# Shaping a nanobody against the KH domain of ribosomal protein uS3

How does a binder grip a surface that mixes an exposed strand edge, nonpolar side chains and charged groups? The strand offers backbone hydrogen bonds that demand precise alignment, while the nonpolar surface must be covered without stranding nearby charges away from water. This is the problem posed by the type-2 KH domain of small ribosomal subunit protein uS3 from Dehalococcoides mccartyi.

Target sequence: LRKAISKKYVDAAISQVDIERQSNKVTVSVRTARPGIVIGRGGQRVDEMRHFLEDLIGKKVQLNIVEIS

Starting nanobody (VHH): QVQLQESGGGLVQPGGSLRLSCAASGFTFSKYAMSWVRQAPEKGLEWVSTISWDGNIIFYKDSVKGRFTVSRDNAKNTLYLQMNSLKPEDAAQYYCARNRRKGTGIPGLDIDLRGQGTQVTVSS

Modelled complex:
């Protein structure tokens, strides 16, 4: 799962991916120094990331983006 | 009239908790991403967190992740910030802010409306 995110979003400077599993949802936290690249114009790219993860995991995903310095 | 009204600030000891609320009126709250920003006397305005219009994508500054939780209730037109494990460096005026709908995507740059703020003070 971490590898899939890193491969797909190589340009987003992702330093860490944390995954928290619950019975009916999965929380995915992505740490990046470049949150603007993750978000994309109008939020399109981050919305695509959430849907991509839901398709891959088969459960509802709560997506957290953490900006690091 | 378009308005954001923050509440819930106060004085708390280090390690304590506070829950901030922001009541929105005069616009369709559920169409907008919303942000929390803060300002301490020795610093300029600092972005804290942003939550998407439906609450399913949340952005945090690293320094607050794990301690702060943003949520929203679109039926009540209310944005929340749960602050746990408060530190002296969290003391600031906290503002509820609305993100413009077609912004840059950069946290802190897409704000087009801000409330008056609520004060959070952390001291022993």
């Amino acid at each position: 799962l971490r590898k899939a995110i890193s491969k797909k979003y190589v340009d987003a400077a992702i330093s860490q991916v944390d995954i928290e599993r619950q019975s009916n949802k999965v929380t995915v936290s992505v740490r990046t120094a470049r949150p603007g690249i993750v978000i994309g114009r109008g939020g399109q790219r981050v919305d695509e990331m959430r849907h991509f993860l839901e398709d891959l995991i088969g459960k509802k995903v709560q997506l957290n983006i953490v900006e690091i310095s | 009239q378009v308005q954001l009204q923050e509440s819930g600030g106060g004085l708390v000891q280090p390690g304590g908790s506070l829950r901030l609320s922001c009541a929105a009126s005069g616009f369709t709250f559920s169409k907008y991403a919303m942000s929390w920003v803060r300002q301490a006397p020795e610093k300029g305005l600092e972005w804290v967190s942003t939550i998407s219009w439906d609450g399913n994508i949340i952005f945090y500054k690293d320094s607050v992740k794990g301690r702060f939780t943003v949520s929203r209730d679109n039926a009540k037109n209310t944005l929340y910030l749960q602050m746990n494990s408060l530190k002296p460096e969290d003391a600031a005026q906290y503002y509820c802010a609305r993100n413009r709908r077609k912004g840059t995507g950069i946290p802190g740059l897409d704000i087009d409306l801000r409330g008056q703020g609520t004060q959070v003070t952390v001291s022993s």

All structures and binding effects here are computed rather than measured, and may be mistaken. Numbering is sequential along each chain and follows no antibody scheme.

In the starting model, binder Asn56, Ile58, Tyr60 and Asp62 pair their backbones with the target strand at Leu63, Ile65 and Glu67. Binder Ile57, Phe59 and Pro107 meet the neighboring helices. Each round makes a replacement in the running best, initially this nanobody, and is judged against it.

## Round 1: I58H

What happens when histidine replaces Ile58 in the binder's CDR2?

Prediction: The design ranks better, and I58H is carried forward. His58 keeps the backbone hydrogen bonds to target Leu63 and Ile65 and adds packing against Gln62, a polar neighbor that may suit histidine better. Elsewhere, binder Asp54 gains a salt bridge to target Arg50, and binder Gly103 a backbone hydrogen bond to target Gly42.

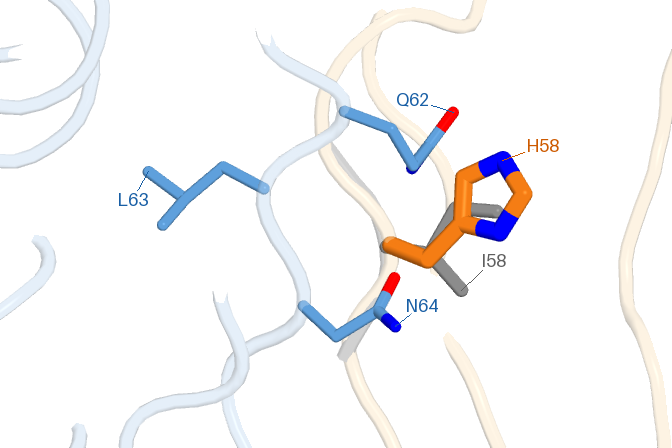
I58H is shown with the old side chain in gray, the new one in orange, and target Gln62, Leu63 and Asn64 in blue. Dashes in these pictures mark polar contacts in a single prediction; the description keeps to bonds found in a majority of the models.

## Round 2: G103A

What does adding a methyl group at Gly103 in the binder's CDR3 do?

Prediction: Predicted affinity falls sharply, so Gly103 stays. Glycine's backbone hydrogen bond to target Gly42 gives way to a glancing contact, although binder His58 gains packing on target Asn64. The close backbone approach may require glycine's small size or flexibility.

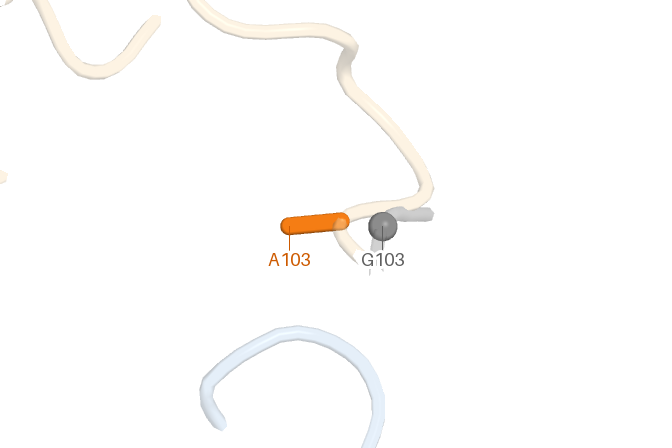
G103A is shown with no target residue near enough to draw.

## Round 3: H58E

How does glutamate compare with the binder's His58?

Prediction: It ranks far worse, and histidine is kept. His58 rests against target Gln62 within the paired strand, whereas the variant has no reliable bound model. A negative charge may be costly here, but there are no new contacts to test that idea against.

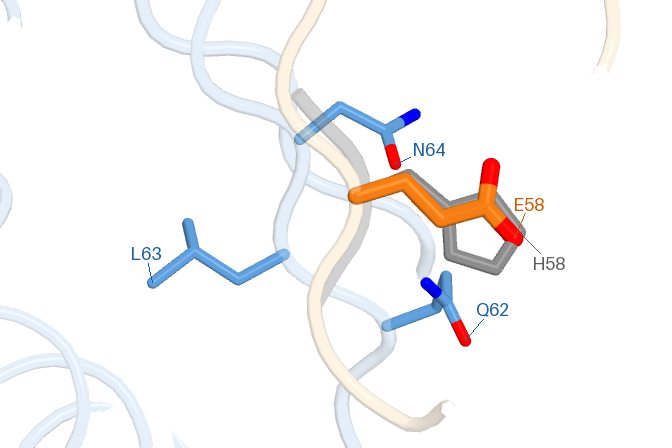
H58E appears beside target Gln62, Leu63 and Asn64.

## Round 4: I106G

What follows from removing the side chain of Ile106 in CDR3?

Prediction: Predicted affinity rises, and I106G joins the running best. Isoleucine only grazes target Gly36 and glycine only grazes Ile39, so direct contact explains little. The loop may settle differently: binder Thr104 now meets target Gly43, and binder His58 and Tyr60 meet target Asn64. Meanwhile, target Arg50 loses its contacts with binder Asp54 and Ile57, and target Gln62 its hydrogen bond with binder Asn56.

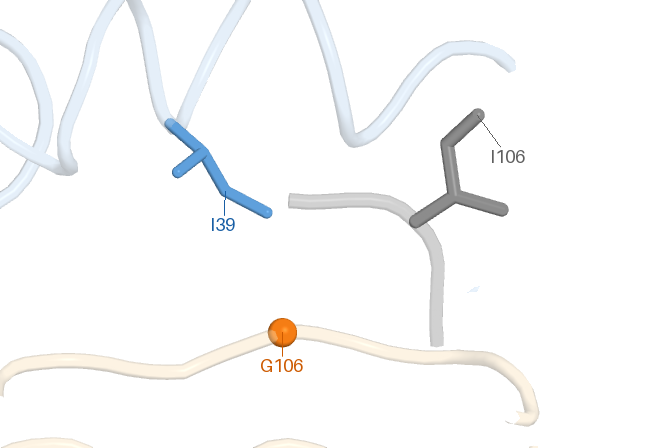
I106G is shown near target Ile39, with the old binder laid onto the new pose.

## Round 5: F59D

What if aspartate takes the place of Phe59 in CDR2?

Prediction: The replacement is expected to hurt greatly and is dropped. Phe59 lies against target Ile39 and Ile65, and the variant cannot be placed with confidence. A short, charged side chain is probably a poor cover for these nonpolar residues.

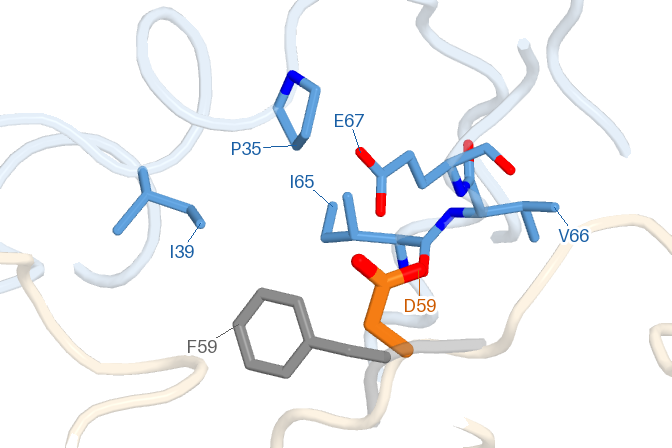
F59D is laid onto the earlier pose, near target Pro35, Ile39 and Ile65.

## Round 6: I57Y

How does tyrosine fare in place of Ile57 in CDR2?

Prediction: Predicted affinity decreases, so Ile57 remains. Isoleucine contacts target Val46. Tyrosine also reaches Asp47, Arg50 and Leu63, hydrogen bonding to the first two, while binder Thr104 leaves target Gly43. The added contacts may not repay the cost of accommodating the ring.

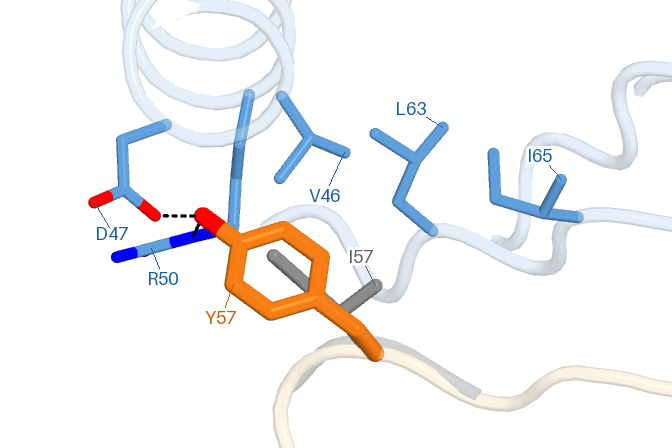
I57Y is shown among target Val46, Asp47, Arg50 and Leu63.

## Round 7: F59K

What does lysine do in place of the binder's Phe59?

Prediction: The design ranks far worse, and Phe59 stays. With the ring gone from target Ile39 and Ile65, no dependable pose emerges. Both charges fare poorly here, which suggests that the patch needs a nonpolar partner.

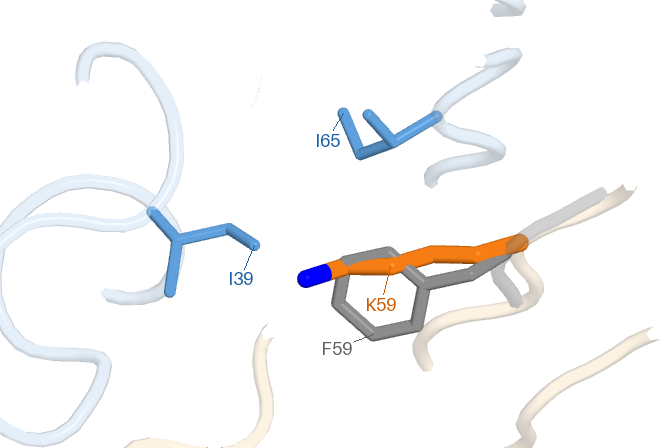
F59K is overlaid on the earlier pose beside target Ile39 and Ile65.

## Round 8: N56G

What happens when Asn56 in CDR2 shrinks to glycine?

Prediction: Predicted affinity is about unchanged, and the running best keeps Asn56. Glycine gives up packing on target Arg50 but retains the backbone hydrogen bond to Leu63. Binder Asp54 regains its salt bridge to target Arg50, possibly offsetting the loss.

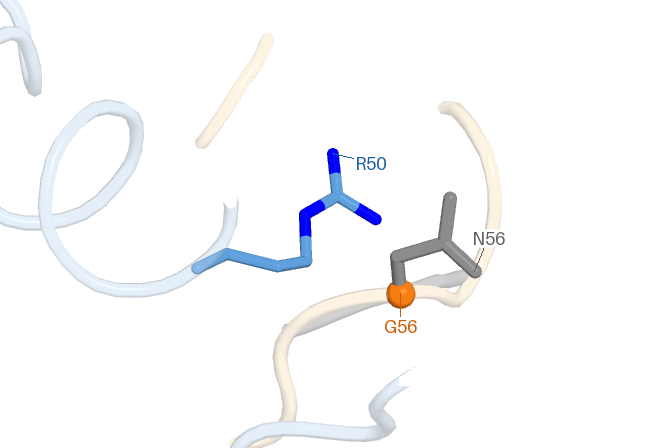
N56G appears next to target Arg50.

## Round 9: G105F

What is the effect of phenylalanine at Gly105 in CDR3?

Prediction: Predicted affinity falls steeply, so glycine is retained. Gly105 only brushes target Ile39, while phenylalanine packs against Ile39 and Gly43. The salt bridge from binder Asp54 to target Arg50 returns, but binder Thr104 loses target Gly43. The ring may gain its contacts by disturbing the loop.

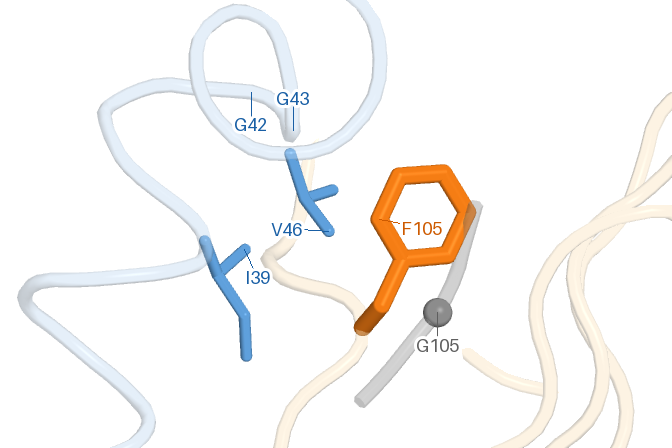
G105F is shown with target Ile39, Gly42, Gly43 and Val46.

## Round 10: P107Y

What if Pro107 in CDR3 becomes tyrosine?

Prediction: The variant ranks worse and is set aside. Proline sits against target Pro35, Ile39 and Glu67, whereas tyrosine merely skims the first two. Binder His58 also loses target Asn64, although binder Asn56 and Ile57 gain contacts. Proline's compact ring probably fits this surface more closely.

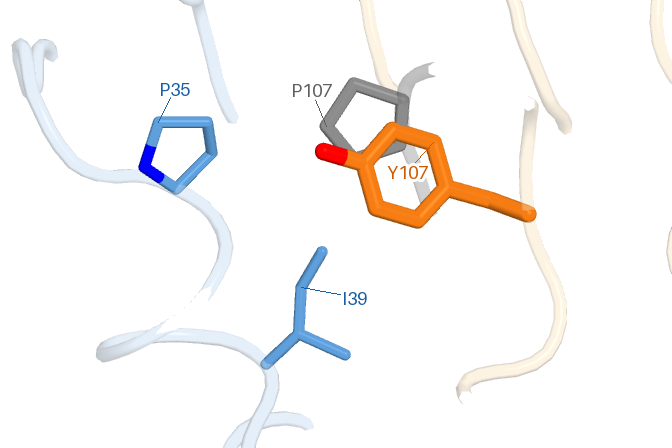
P107Y is shown near target Pro35 and Ile39, with the old binder laid onto the new pose.

## Round 11: N56H

How does histidine compare with the binder's Asn56?

Prediction: The two rank about the same, so Asn56 stays. Both lean on target Arg50 and form a backbone hydrogen bond with Leu63. Histidine appears to reproduce asparagine's role without extending it.

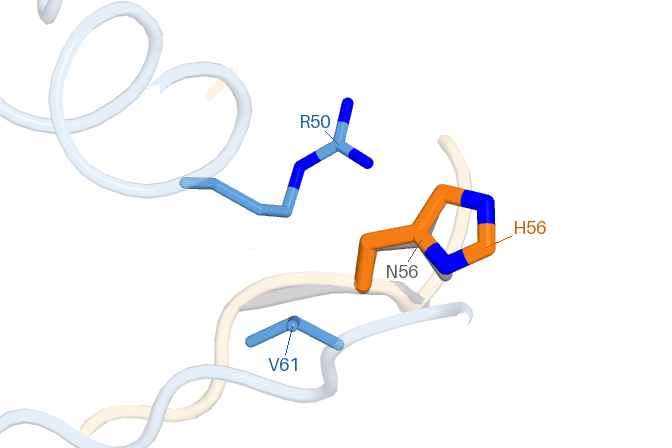
N56H appears beside target Arg50 and Val61.

## Round 12: I57L

What comes of exchanging the binder's Ile57 for its isomer, leucine?

Prediction: Predicted affinity decreases greatly, and the replacement is dropped. Leucine keeps contact with target Val46 and adds Leu63, but binder Asn56 loses its backbone hydrogen bond to that same Leu63. Moving the side-chain branch may pry at the end of the paired strand.

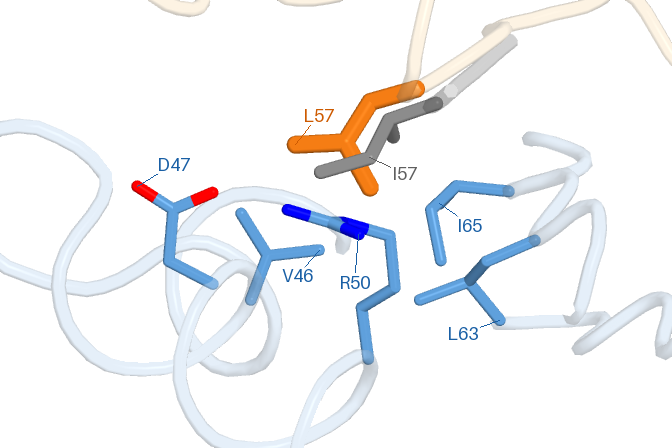
I57L is shown with target Val46, Arg50, Leu63 and Ile65.

## Round 13: G105L

How does leucine fare at the binder's Gly105?

Prediction: It ranks far worse, leaving glycine in place. Like glycine, leucine hardly reaches target Ile39. Binder Ile57 gains packing on target Arg50 and Leu63, but binder Thr104 again parts from target Gly43, suggesting that added bulk shifts the loop.

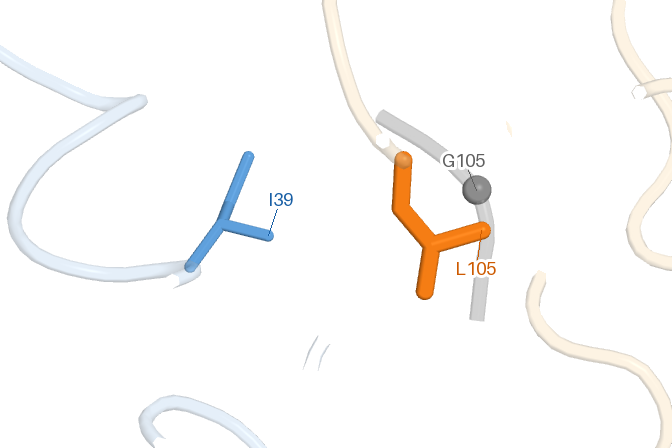
G105L appears near target Ile39.

## Round 14: G105Y

What does tyrosine do at the binder's Gly105?

Prediction: It is expected to hurt and is not kept. Tyrosine turns a faint touch on target Ile39 into packing on Ile39, Gly43 and Val46, and binder Asp54 and Ile57 gain contacts too. This broader contact may soften the penalty relative to phenylalanine and leucine, yet all three separate binder Thr104 from target Gly43.

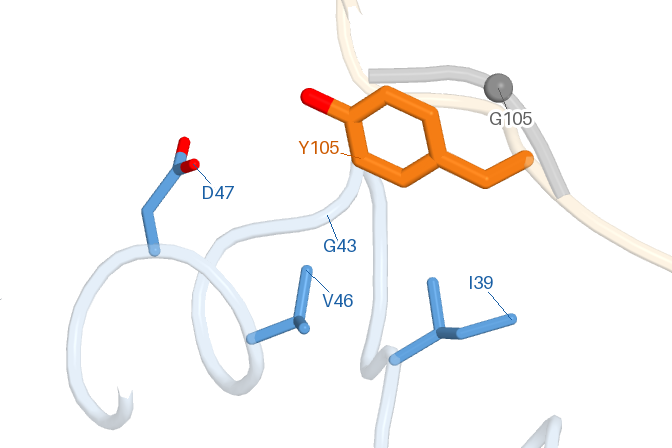
G105Y is shown with target Ile39, Gly43, Val46 and Asp47.

## Round 15: I57K

What happens when lysine replaces the binder's Ile57?

Prediction: Predicted affinity falls a long way, so isoleucine stays. Ile57 rests on target Val46, while the lysine variant yields no trustworthy arrangement. A positive charge may be unwelcome beside that nonpolar residue and target Arg50.

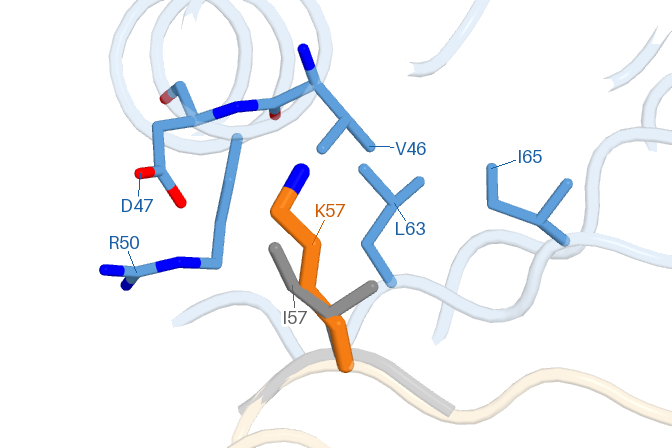
I57K is laid onto the earlier pose among target Val46, Asp47, Arg50 and Leu63.

## Round 16: P107I

How does isoleucine compare with the binder's Pro107?

Prediction: The design ranks much worse, and proline remains. Of target Pro35, Ile39 and Glu67, isoleucine holds only Pro35. Despite gains in CDR2, binder Tyr60 loses target Asn64 and binder Thr104 loses target Gly43. Nonpolar character alone seems unable to substitute for proline's shape and rigidity.

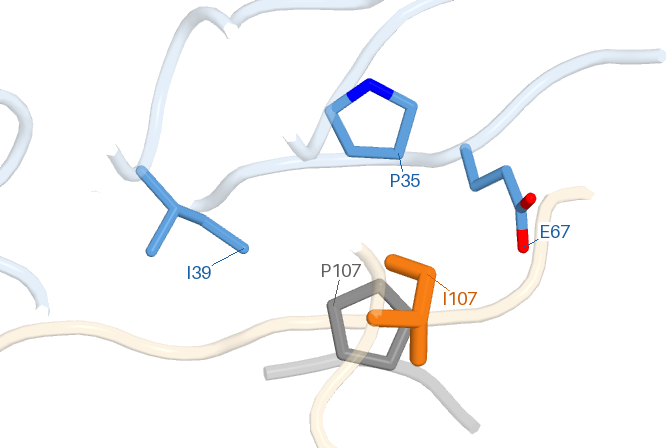
P107I appears with target Pro35, Ile39 and Glu67.

## Round 17: N56W

What if the binder's Asn56 becomes tryptophan?

Prediction: Predicted affinity increases, and N56W enters the running best. Tryptophan preserves the contact with target Arg50 and the backbone hydrogen bond to Leu63, and also spreads over Lys60, Val61 and Gln62. Its broad ring probably helps by covering surface that asparagine, glycine and histidine leave open.

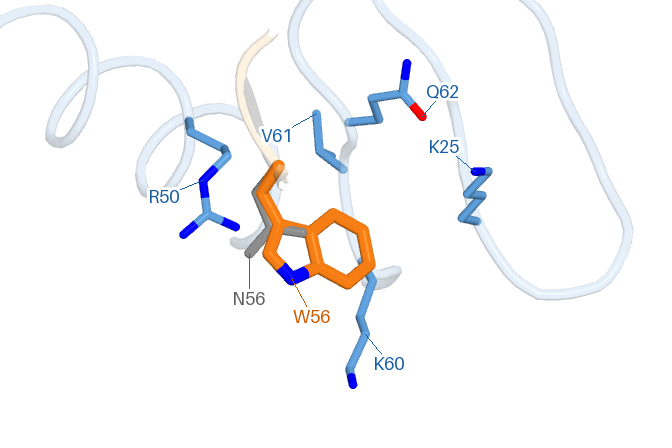
N56W is shown with target Lys25, Arg50, Lys60, Val61 and Gln62.

## Round 18: I57F

What is the effect of phenylalanine at the binder's Ile57?

Prediction: It is expected to hurt severely, so Ile57 is kept. Isoleucine's fit against target Val46 gives way to a complex too uncertain to interpret. A ring may be awkward here, with tyrosine's hydrogen bonds partly compensating in a way that phenylalanine cannot.

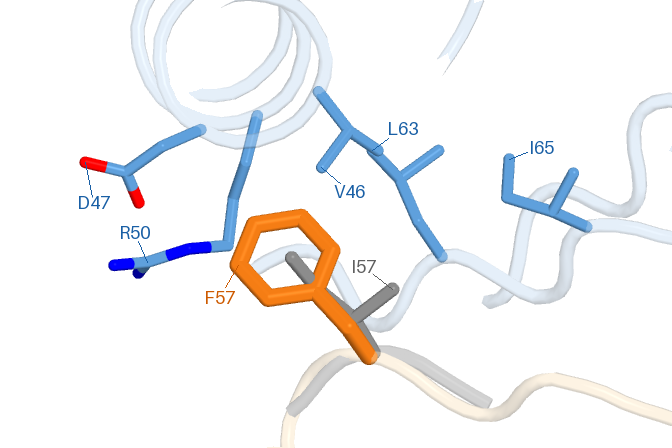
I57F appears among target Val46, Asp47, Arg50 and Leu63.

## The overall best: I58H+I106G+N56W

The best design carries I58H+I106G+N56W. It ranks far better than the start, and its interface is modelled with confidence.

Final sequence: QVQLQESGGGLVQPGGSLRLSCAASGFTFSKYAMSWVRQAPEKGLEWVSTISWDGWIHFYKDSVKGRFTVSRDNAKNTLYLQMNSLKPEDAAQYYCARNRRKGTGGPGLDIDLRGQGTQVTVSS

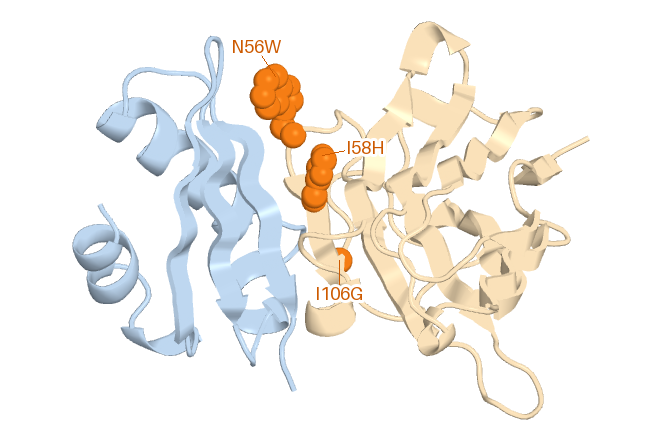
The final complex is shown with the target in pale blue, the binder in pale orange, and side chains that differ from the start as orange spheres.

## What does this target want from a binder?

The predictions favor a binder strand that pairs with target Leu63, Ile65 and Glu67 through the backbones of positions 56, 58, 60 and 62. The framework contributes in the model, although it is not varied: binder Asp62 forms a salt bridge with target Arg31, and binder Tyr60 and Lys65 rest on the target strand.

In CDR2, they favor a broad tryptophan at 56, isoleucine at 57 against target Val46, histidine at 58 beside target Gln62 and Asn64, and phenylalanine at 59 over target Ile39 and Ile65. In CDR3, they favor glycines at 103, 105 and 106, with Thr104 against target Gly43 and proline at 107 against target Pro35 and Ile39.

The predictions argue against lysine at 57, glutamate at 58 and either charge at 59. They also discourage reshaping binder Ile57 or Pro107 and adding bulk at 103 or 105. Extra contacts are expected to help most when they leave the strand pairing and the seating of CDR3 intact.